# Interface edits in a minibinder against a Metabacillus IDEAL domain-containing protein

The target is an IDEAL domain-containing protein from Metabacillus.

Target sequence: MKIPSKKDNEKSILAIARWKMENEFLLKMLKNSFLQYGRDLDIDPLSKDDSLQLIEKITNEKDKDTEWYEVVEDVVYSYLTNQE

Starting binder: MSEEEQEKIKKKLKYAAIVIQRILEKAYFSKKSGKPIKHSVKRAYKYFEEMYNLILKLPPEERGEYWKELAYFIKILFKIEKLN

Computed backbone of the complex, before any changes:
């Protein structure tokens, strides 16, 4: 995300703060899901690229018929089982 | 097949079982609450297929306990679908 003009910069700062708060929820779900498999993200974190890819997959796969935690569970399972 | 390869497959089977158990728990409480379970059933079958394919990767003499576990999960889902 590029930093735009001064007016857009103030709006962008608020948007980034809201995005961070909204993604805090997803990040907590990811942490909890990885813990079910014995991986503590506080000790063994995801790379920046992997974190971004997982969040993108989760948001793209979420629909009205699923709960966020279900999408997270499916995405995390796929991530962990496709590490060859 | 090496012991390392077998252990990787067994690890994936353990992970799939964790997800299936959570799916079955959700399906049970949804059914008891009068909520539709079609989505949970679809998710469960996806993981049943995953387990099926993983079990076939093991040497035949190592498959038996996993066939029993998979059959048990399918039986539970069938019972849940018939709850009133």
């Amino acid at each position: 995300m590029k930093i735009p003009s001064k007016k857009d910069n103030e709006k962008s700062i608020l948007a980034i703060a809201r995005w961070k708060m909204e993604n805090e929820f997803l990040l907590k779900m990811l942490k909890n899901s990885f813990l079910q498999y014995g991986r503590d993200l506080d000790i063994d974190p995801l790379s920046k690229d992997d974190s971004l890819q997982l969040i993108e997959k989760i948001t793209n796969e979420k629909d009205k018929d699923t709960e966020w935690y279900e999408v997270v569970e499916d995405v995390v399972y796929s991530y962990l089982t496709n590490q060859e | 097949m090496s012991e390392e390869e077998q252990e990787k497959i067994k690890k994936k089977l353990k992970y799939a079982a964790i997800v299936i158990q959570r799916i079955l728990e959700k399906a049970y409480f949804s059914k008891k609450s009068g909520k539709p379970i079609k989505h949970s059933v679809k998710r469960a079958y996806k993981y049943f297929e995953e387990m099926y394919n993983l079990i076939l990767k093991l040497p035949p003499e190592e498959r038996g306990e996993y066939w029993k576990e998979l059959a048990y999960f399918i039986k539970i889902l069938f019972k849940i679908e018939k709850l009133n």

All complexes described here are models, and every binding outcome is a prediction rather than a measurement.

Variant 1. The template, meaning the best design so far, is initially the starting binder. The edits are tyrosine 15 to proline and lysine 26 to arginine in helix 1, with tyrosine 47 to phenylalanine and glutamate 50 to glutamine in helix 2. Tyr15 packs against target Tyr37, Tyr77 and Leu80, while Lys26 pairs with target Glu70. Tyr47 and Glu50 hydrogen-bond to target Asp74 and Tyr77, respectively. Computed binding goes down sharply, and no reliable pose emerges. Proline may disrupt helix 1, and phenylalanine lacks the hydroxyl that bonds to Asp74.

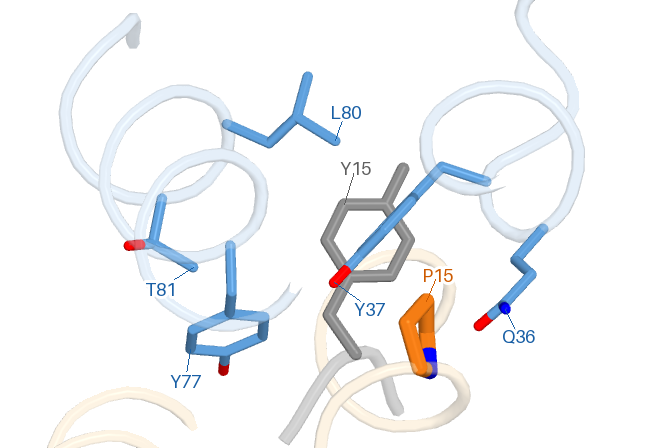
Tyrosine 15 to proline beside target Tyr37, Tyr77 and Leu80, with the old side chain gray, the new one orange and target residues blue. These views use one predicted model apiece and draw its polar contacts as dashes; the text counts only contacts that most of the models share.

Variant 2. Helix 2 receives histidine 39 to methionine, tyrosine 47 to leucine and glutamate 50 to lysine. His39 rests on target Thr66, and the other two lie against target Tyr77. Computed binding falls steeply, leaving the binder's placement uncertain. Loss of the Tyr47 hydrogen bond may contribute.

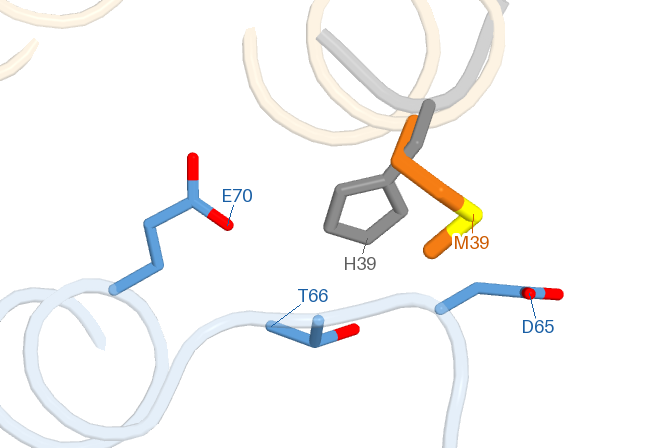
Histidine 39 to methionine near target Asp65, Thr66 and Glu70.

Variant 3. The edits are alanine 16 to methionine, arginine 22 to aspartate and arginine 43 to lysine. Ala16 sits against target Tyr77, Arg22 forms a salt bridge with target Glu73, and Arg43 bridges target Glu70, Glu73 and Asp74. Computed binding goes far down, with no dependable pose. Aspartate probably repels this acidic patch, and methionine may crowd Tyr77.

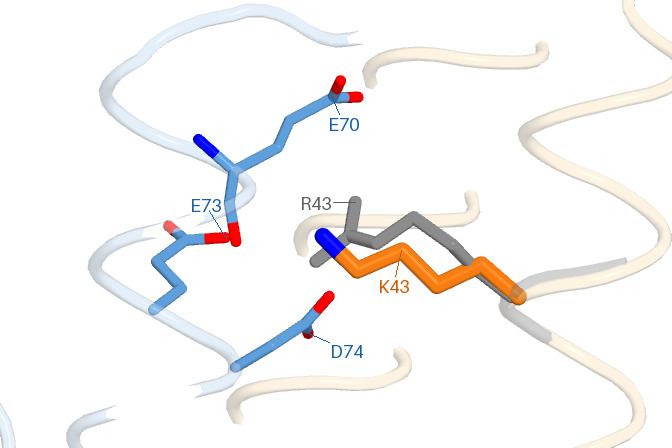
Arginine 43 to lysine, overlaid on the earlier pose, with target Glu70, Glu73 and Asp74.

Variant 4. Histidine 39 to phenylalanine and glutamate 50 to phenylalanine replace residues touching target Thr66 and Tyr77, respectively. Computed binding goes down. Phe39 packs on target Thr66 and Glu70, Phe50 packs on target Tyr77 and Gln83, and binder Lys46 pairs with target Asp74. These gains may not repay the lost hydrogen bond to Tyr77.

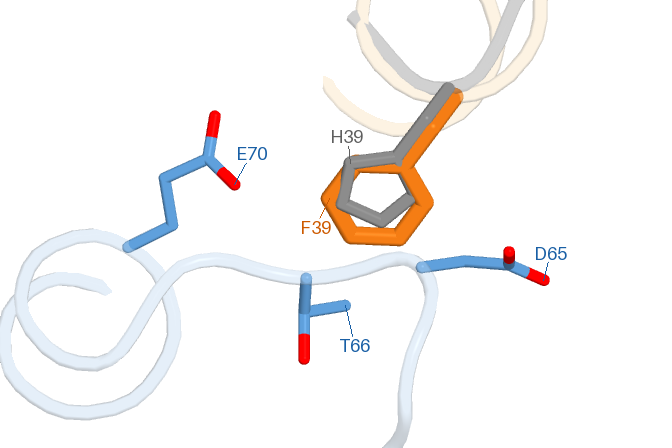
Histidine 39 to phenylalanine beside target Asp65, Thr66 and Glu70.

Variant 5. Arginine 43 to tyrosine and tyrosine 47 to leucine alter neighboring helical turns, both contacting target Asp74. A large drop in computed binding follows, and the model settles on no clear pose. Removing the positive charge facing the acidic patch is a likely cause.

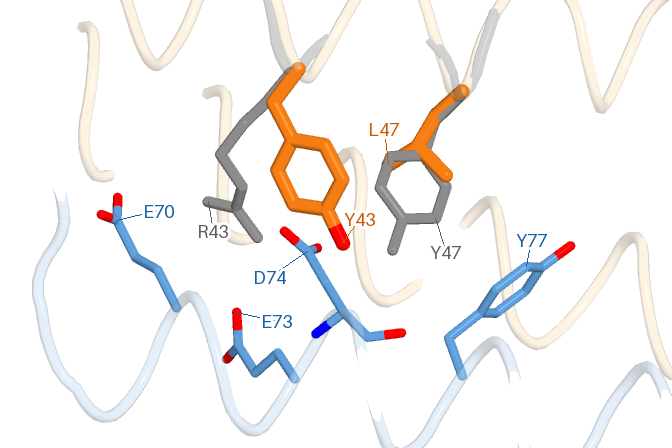
Arginine 43 to tyrosine and tyrosine 47 to leucine, overlaid on the earlier pose, with target Glu70, Glu73, Asp74 and Tyr77.

Variant 6. The edits are lysine 11 to arginine, lysine 26 to histidine, histidine 39 to asparagine and glutamate 50 to aspartate. Lys11 has no stable contact, while the others meet target Glu70, Thr66 and Tyr77, respectively. Computed binding goes up, and this becomes the template. His26 trades the salt bridge for a hydrogen bond and packing with target Tyr69. Asn39 hydrogen-bonds to target Glu70, Asp50 keeps the bond to Tyr77, and Arg11 remains free. Asparagine's amide may suit the acidic surroundings, although no edit is isolated.

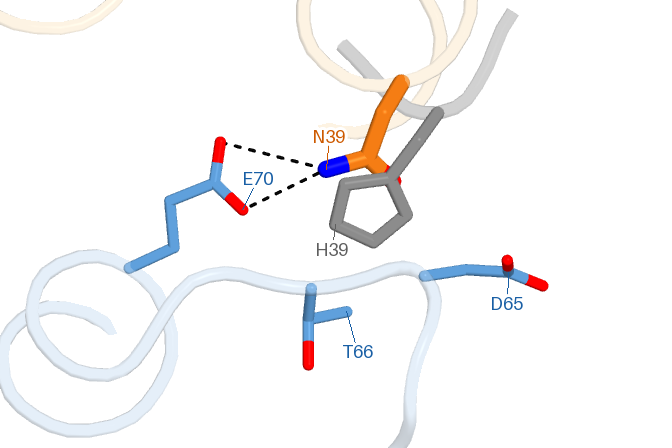
Histidine 39 to asparagine among target Asp65, Thr66 and Glu70.

Variant 7. Histidine 26 to lysine changes the residue against target Tyr69, and tyrosine 45 to lysine changes a helix 2 residue with no steady contact. Computed binding rises, and both edits enter the template. Lys26 regains its salt bridge with target Glu70, while Lys45 finds no partner. The restored ion pair may help, as may added positive charge against an acidic target.

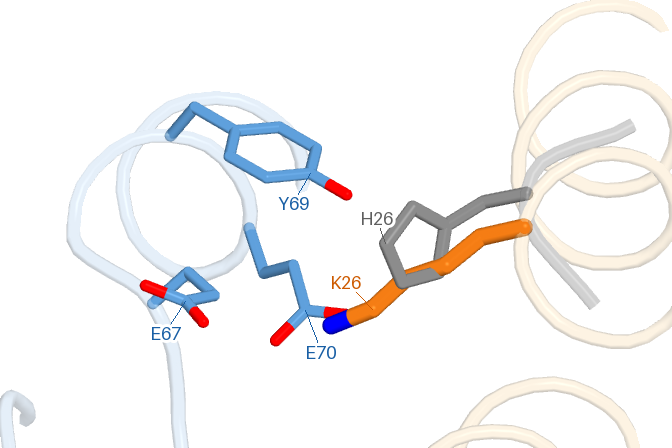
Histidine 26 to lysine near target Glu67, Tyr69 and Glu70.

Variant 8. The edits are lysine 8 to glutamate and tyrosine 47 to leucine. Lys8, in helix 1, grazes target Glu84, and Tyr47 contacts target Asp74 and Tyr77. Computed binding declines. Glu8 only brushes target Asn82, and Leu47 retains Tyr77 but loses Asp74. New hydrogen bonds from binder Lys46 and Asp50 to target Gln83 apparently do not compensate.

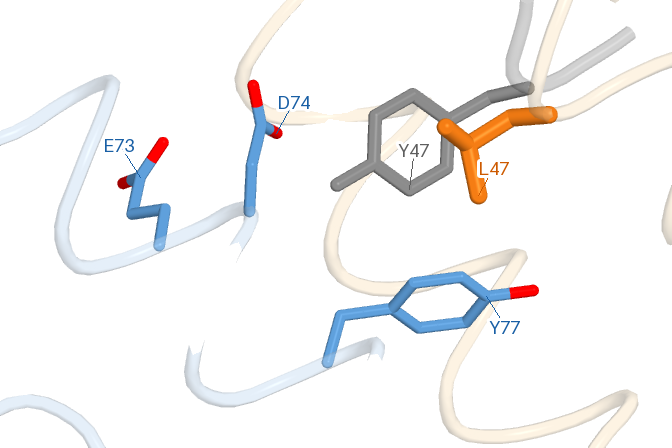
Tyrosine 47 to leucine facing target Glu73, Asp74 and Tyr77.

Variant 9. Lysine 26 to histidine and aspartate 50 to threonine replace the partners of target Glu70 and Tyr77. The result is lower computed binding. His26 turns to target Tyr69 again, and Thr50 scarcely reaches Tyr77, although binder Lys12 gains a backbone hydrogen bond with that residue. Either lost polar interaction could explain the decline.

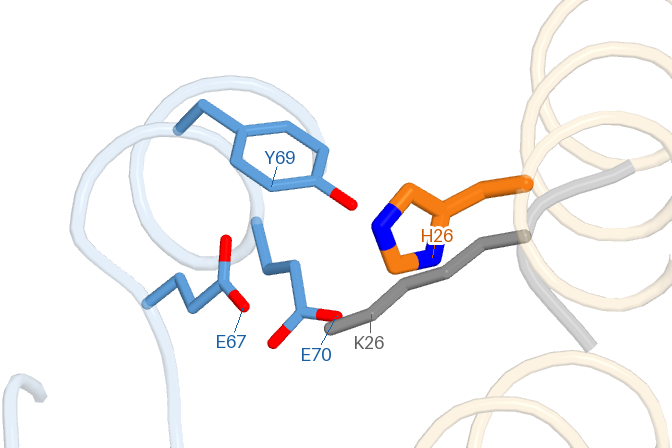
Lysine 26 to histidine with target Glu67, Tyr69 and Glu70.

Variant 10. Helix 1 receives isoleucine 9 to valine, tyrosine 15 to phenylalanine and lysine 26 to histidine. Ile9 has no lasting contact, Tyr15 lies on the target's Tyr37, Tyr77 and Leu80, and Lys26 pairs with its Glu70. Computed binding goes down. Val9 stays free, Phe15 preserves the packing and touches target Thr81, and His26 moves to target Tyr69. Together with variants 7 and 9, this suggests that position 26 prefers lysine, and that variant 6 gained despite its histidine.

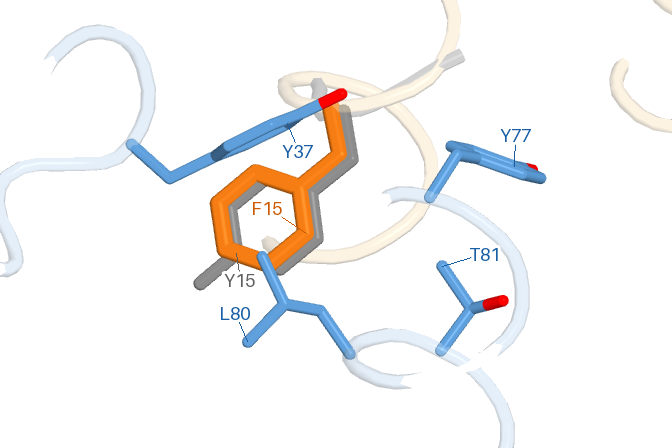
Tyrosine 15 to phenylalanine against target Tyr37, Tyr77, Leu80 and Thr81.

Variant 11. The edits are aspartate 50 to glutamate and leucine 54 to valine, both in helix 2. Asp50 hydrogen-bonds to target Tyr77, which Leu54 touches lightly. Computed binding drops. Glu50 keeps the bond and adds packing, while Val54 has no steady contact. These small differences do not clearly explain the outcome.

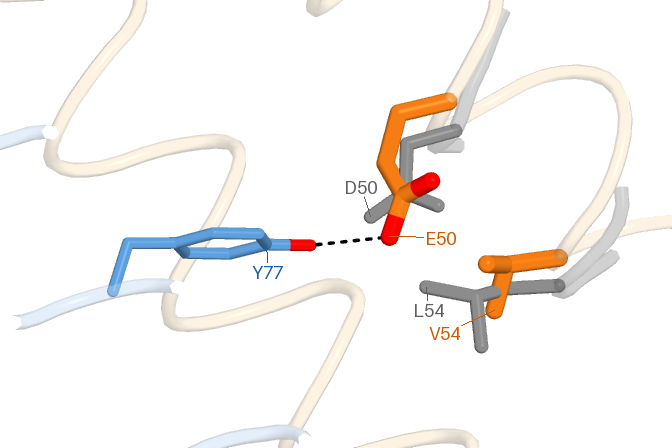
Aspartate 50 to glutamate and leucine 54 to valine beside target Tyr77.

Variant 12. Arginine 22 to histidine and tyrosine 47 to histidine replace the partners of target Glu73 and Asp74. Computed binding moves down. His22 still packs on target Gln36 and Glu73, but its salt bridge becomes a hydrogen bond. His47 still bonds to Asp74 without packing on it. Mostly neutral histidine probably complements these acids less well.

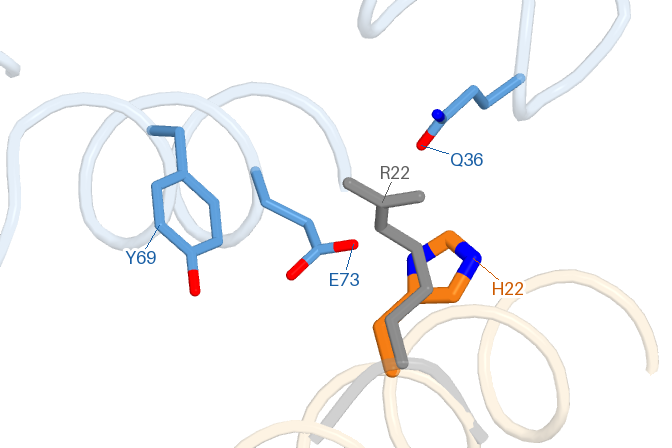
Arginine 22 to histidine near target Gln36, Tyr69 and Glu73.

Variant 13. The edits are tyrosine 15 to phenylalanine, alanine 16 to methionine and arginine 22 to lysine. The first two positions pack on target Tyr77, and Arg22 pairs with target Glu73. Computed binding goes down greatly, and no trustworthy pose remains. Since Phe15 is accommodated in variant 10 and lysine preserves the charge, crowding by Met16, also present in variant 3, is a plausible cause.

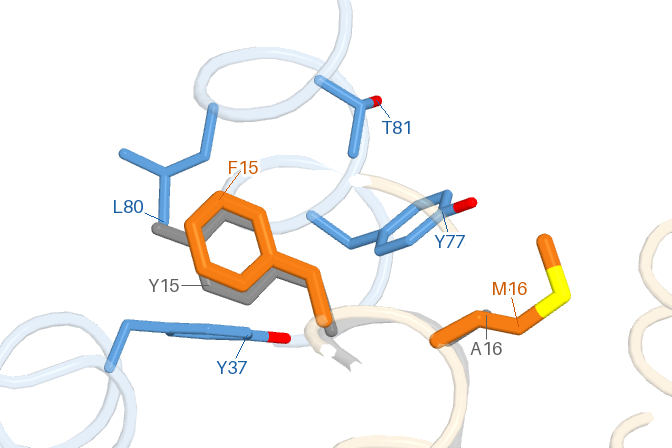
Tyrosine 15 to phenylalanine and alanine 16 to methionine with target Tyr37, Tyr77, Leu80 and Thr81.

Variant 14. Tyrosine 15 to threonine, arginine 22 to alanine and aspartate 50 to serine shorten residues that contact the target's hydrophobic patch, Glu73 and Tyr77, respectively. Computed binding falls heavily. Ser50 still bonds to Tyr77, but Thr15 reaches only target Tyr37 and Ala22 loses its contacts. Binder Lys12, Ile18 and Val19 also release target Thr81, Tyr37 and Tyr77, respectively, suggesting that the large side chains anchor helix 1.

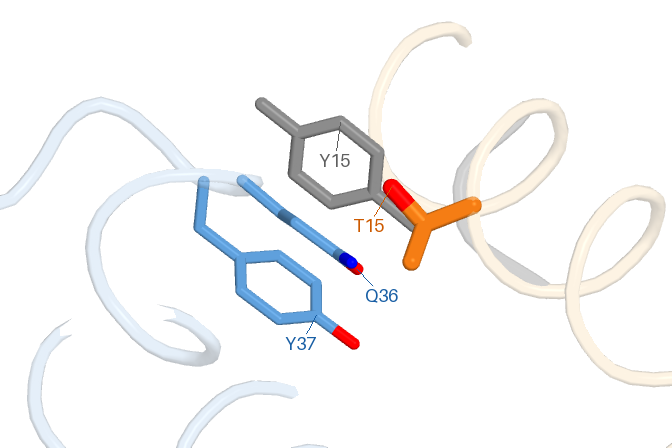
Tyrosine 15 to threonine, with the old binder overlaid on the new pose, near target Gln36 and Tyr37.

Variant 15. The edits are isoleucine 18 to methionine and tyrosine 47 to glutamine. Ile18 packs on target Tyr37, and Tyr47 spans target Asp74 and Tyr77. Computed binding goes down markedly. Met18 adds contact with target Gln36, but Gln47 keeps only Tyr77, and binder Lys26 stops packing on target Glu70. Flexible glutamine probably cannot match tyrosine's rigid ring and well-placed hydroxyl.

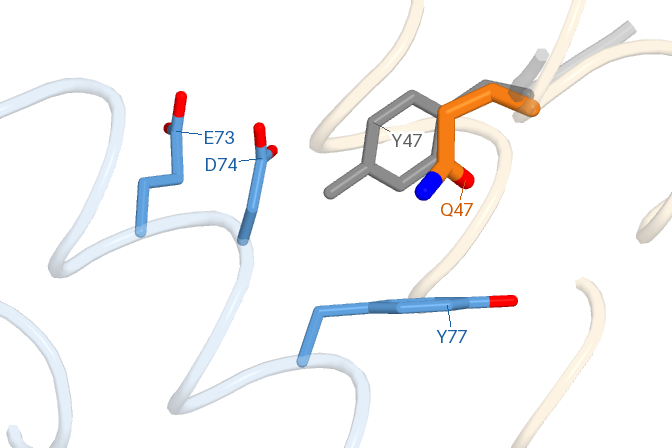
Tyrosine 47 to glutamine opposite target Glu73, Asp74 and Tyr77.

Variant 16. Lysine 42 to arginine in helix 2 accompanies glutamate 81 to lysine and lysine 82 to alanine in helix 3. None of the old residues steadily touches the target. Computed binding goes up, and the edits are kept. Arg42 grazes target Thr66, while Lys81 and Ala82 make no stable contact. Binder Asn39 gains hydrogen bonds to target Thr66 and the Asp65 backbone, so the benefit may be indirect.

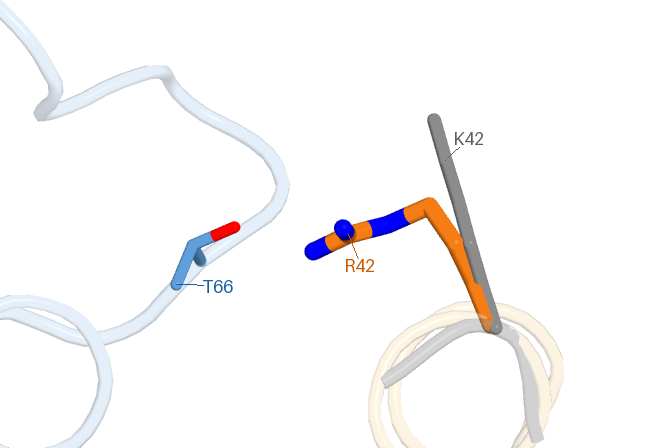
Lysine 42 to arginine beside target Thr66.

Variant 16 is the best design overall, with a confidently modeled interface and computed binding far above the start. It carries Arg11, Asn39, Arg42, Lys45, Asp50, Lys81 and Ala82, with Lys26 restored. In this model, binder Arg11 pairs with target Glu84, and Lys8 packs against the same residue.

Final binder: MSEEEQEKIKRKLKYAAIVIQRILEKAYFSKKSGKPIKNSVRRAKKYFEDMYNLILKLPPEERGEYWKELAYFIKILFKIKALN

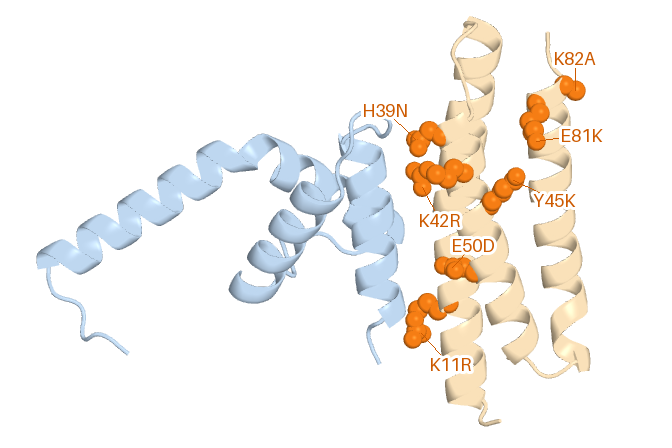
The final complex, with the target pale blue, the binder pale orange and side chains that differ from the start as orange spheres.

The predictions favor positive charge opposite the target's acidic Glu70, Glu73 and Asp74, supplied by binder Arg22, Lys26 and Arg43. Target Tyr37, Tyr77 and Leu80 call for an aromatic ring at binder position 15, flanked by small Ala16 and aliphatic Ile18 and Val19. Tyrosine suits position 47, where it both bonds to target Asp74 and packs on Tyr77. Short polar side chains are favored at the edges, with Asn39 at the target's Asp65–Thr66 loop and Asp50 at its Tyr77. Because edits come in groups, individual preferences remain inferences. The predictions disfavor proline or a small residue at binder position 15, bulk at 16, loss of positive charge at 22, 26 or 43, and replacement of Tyr47.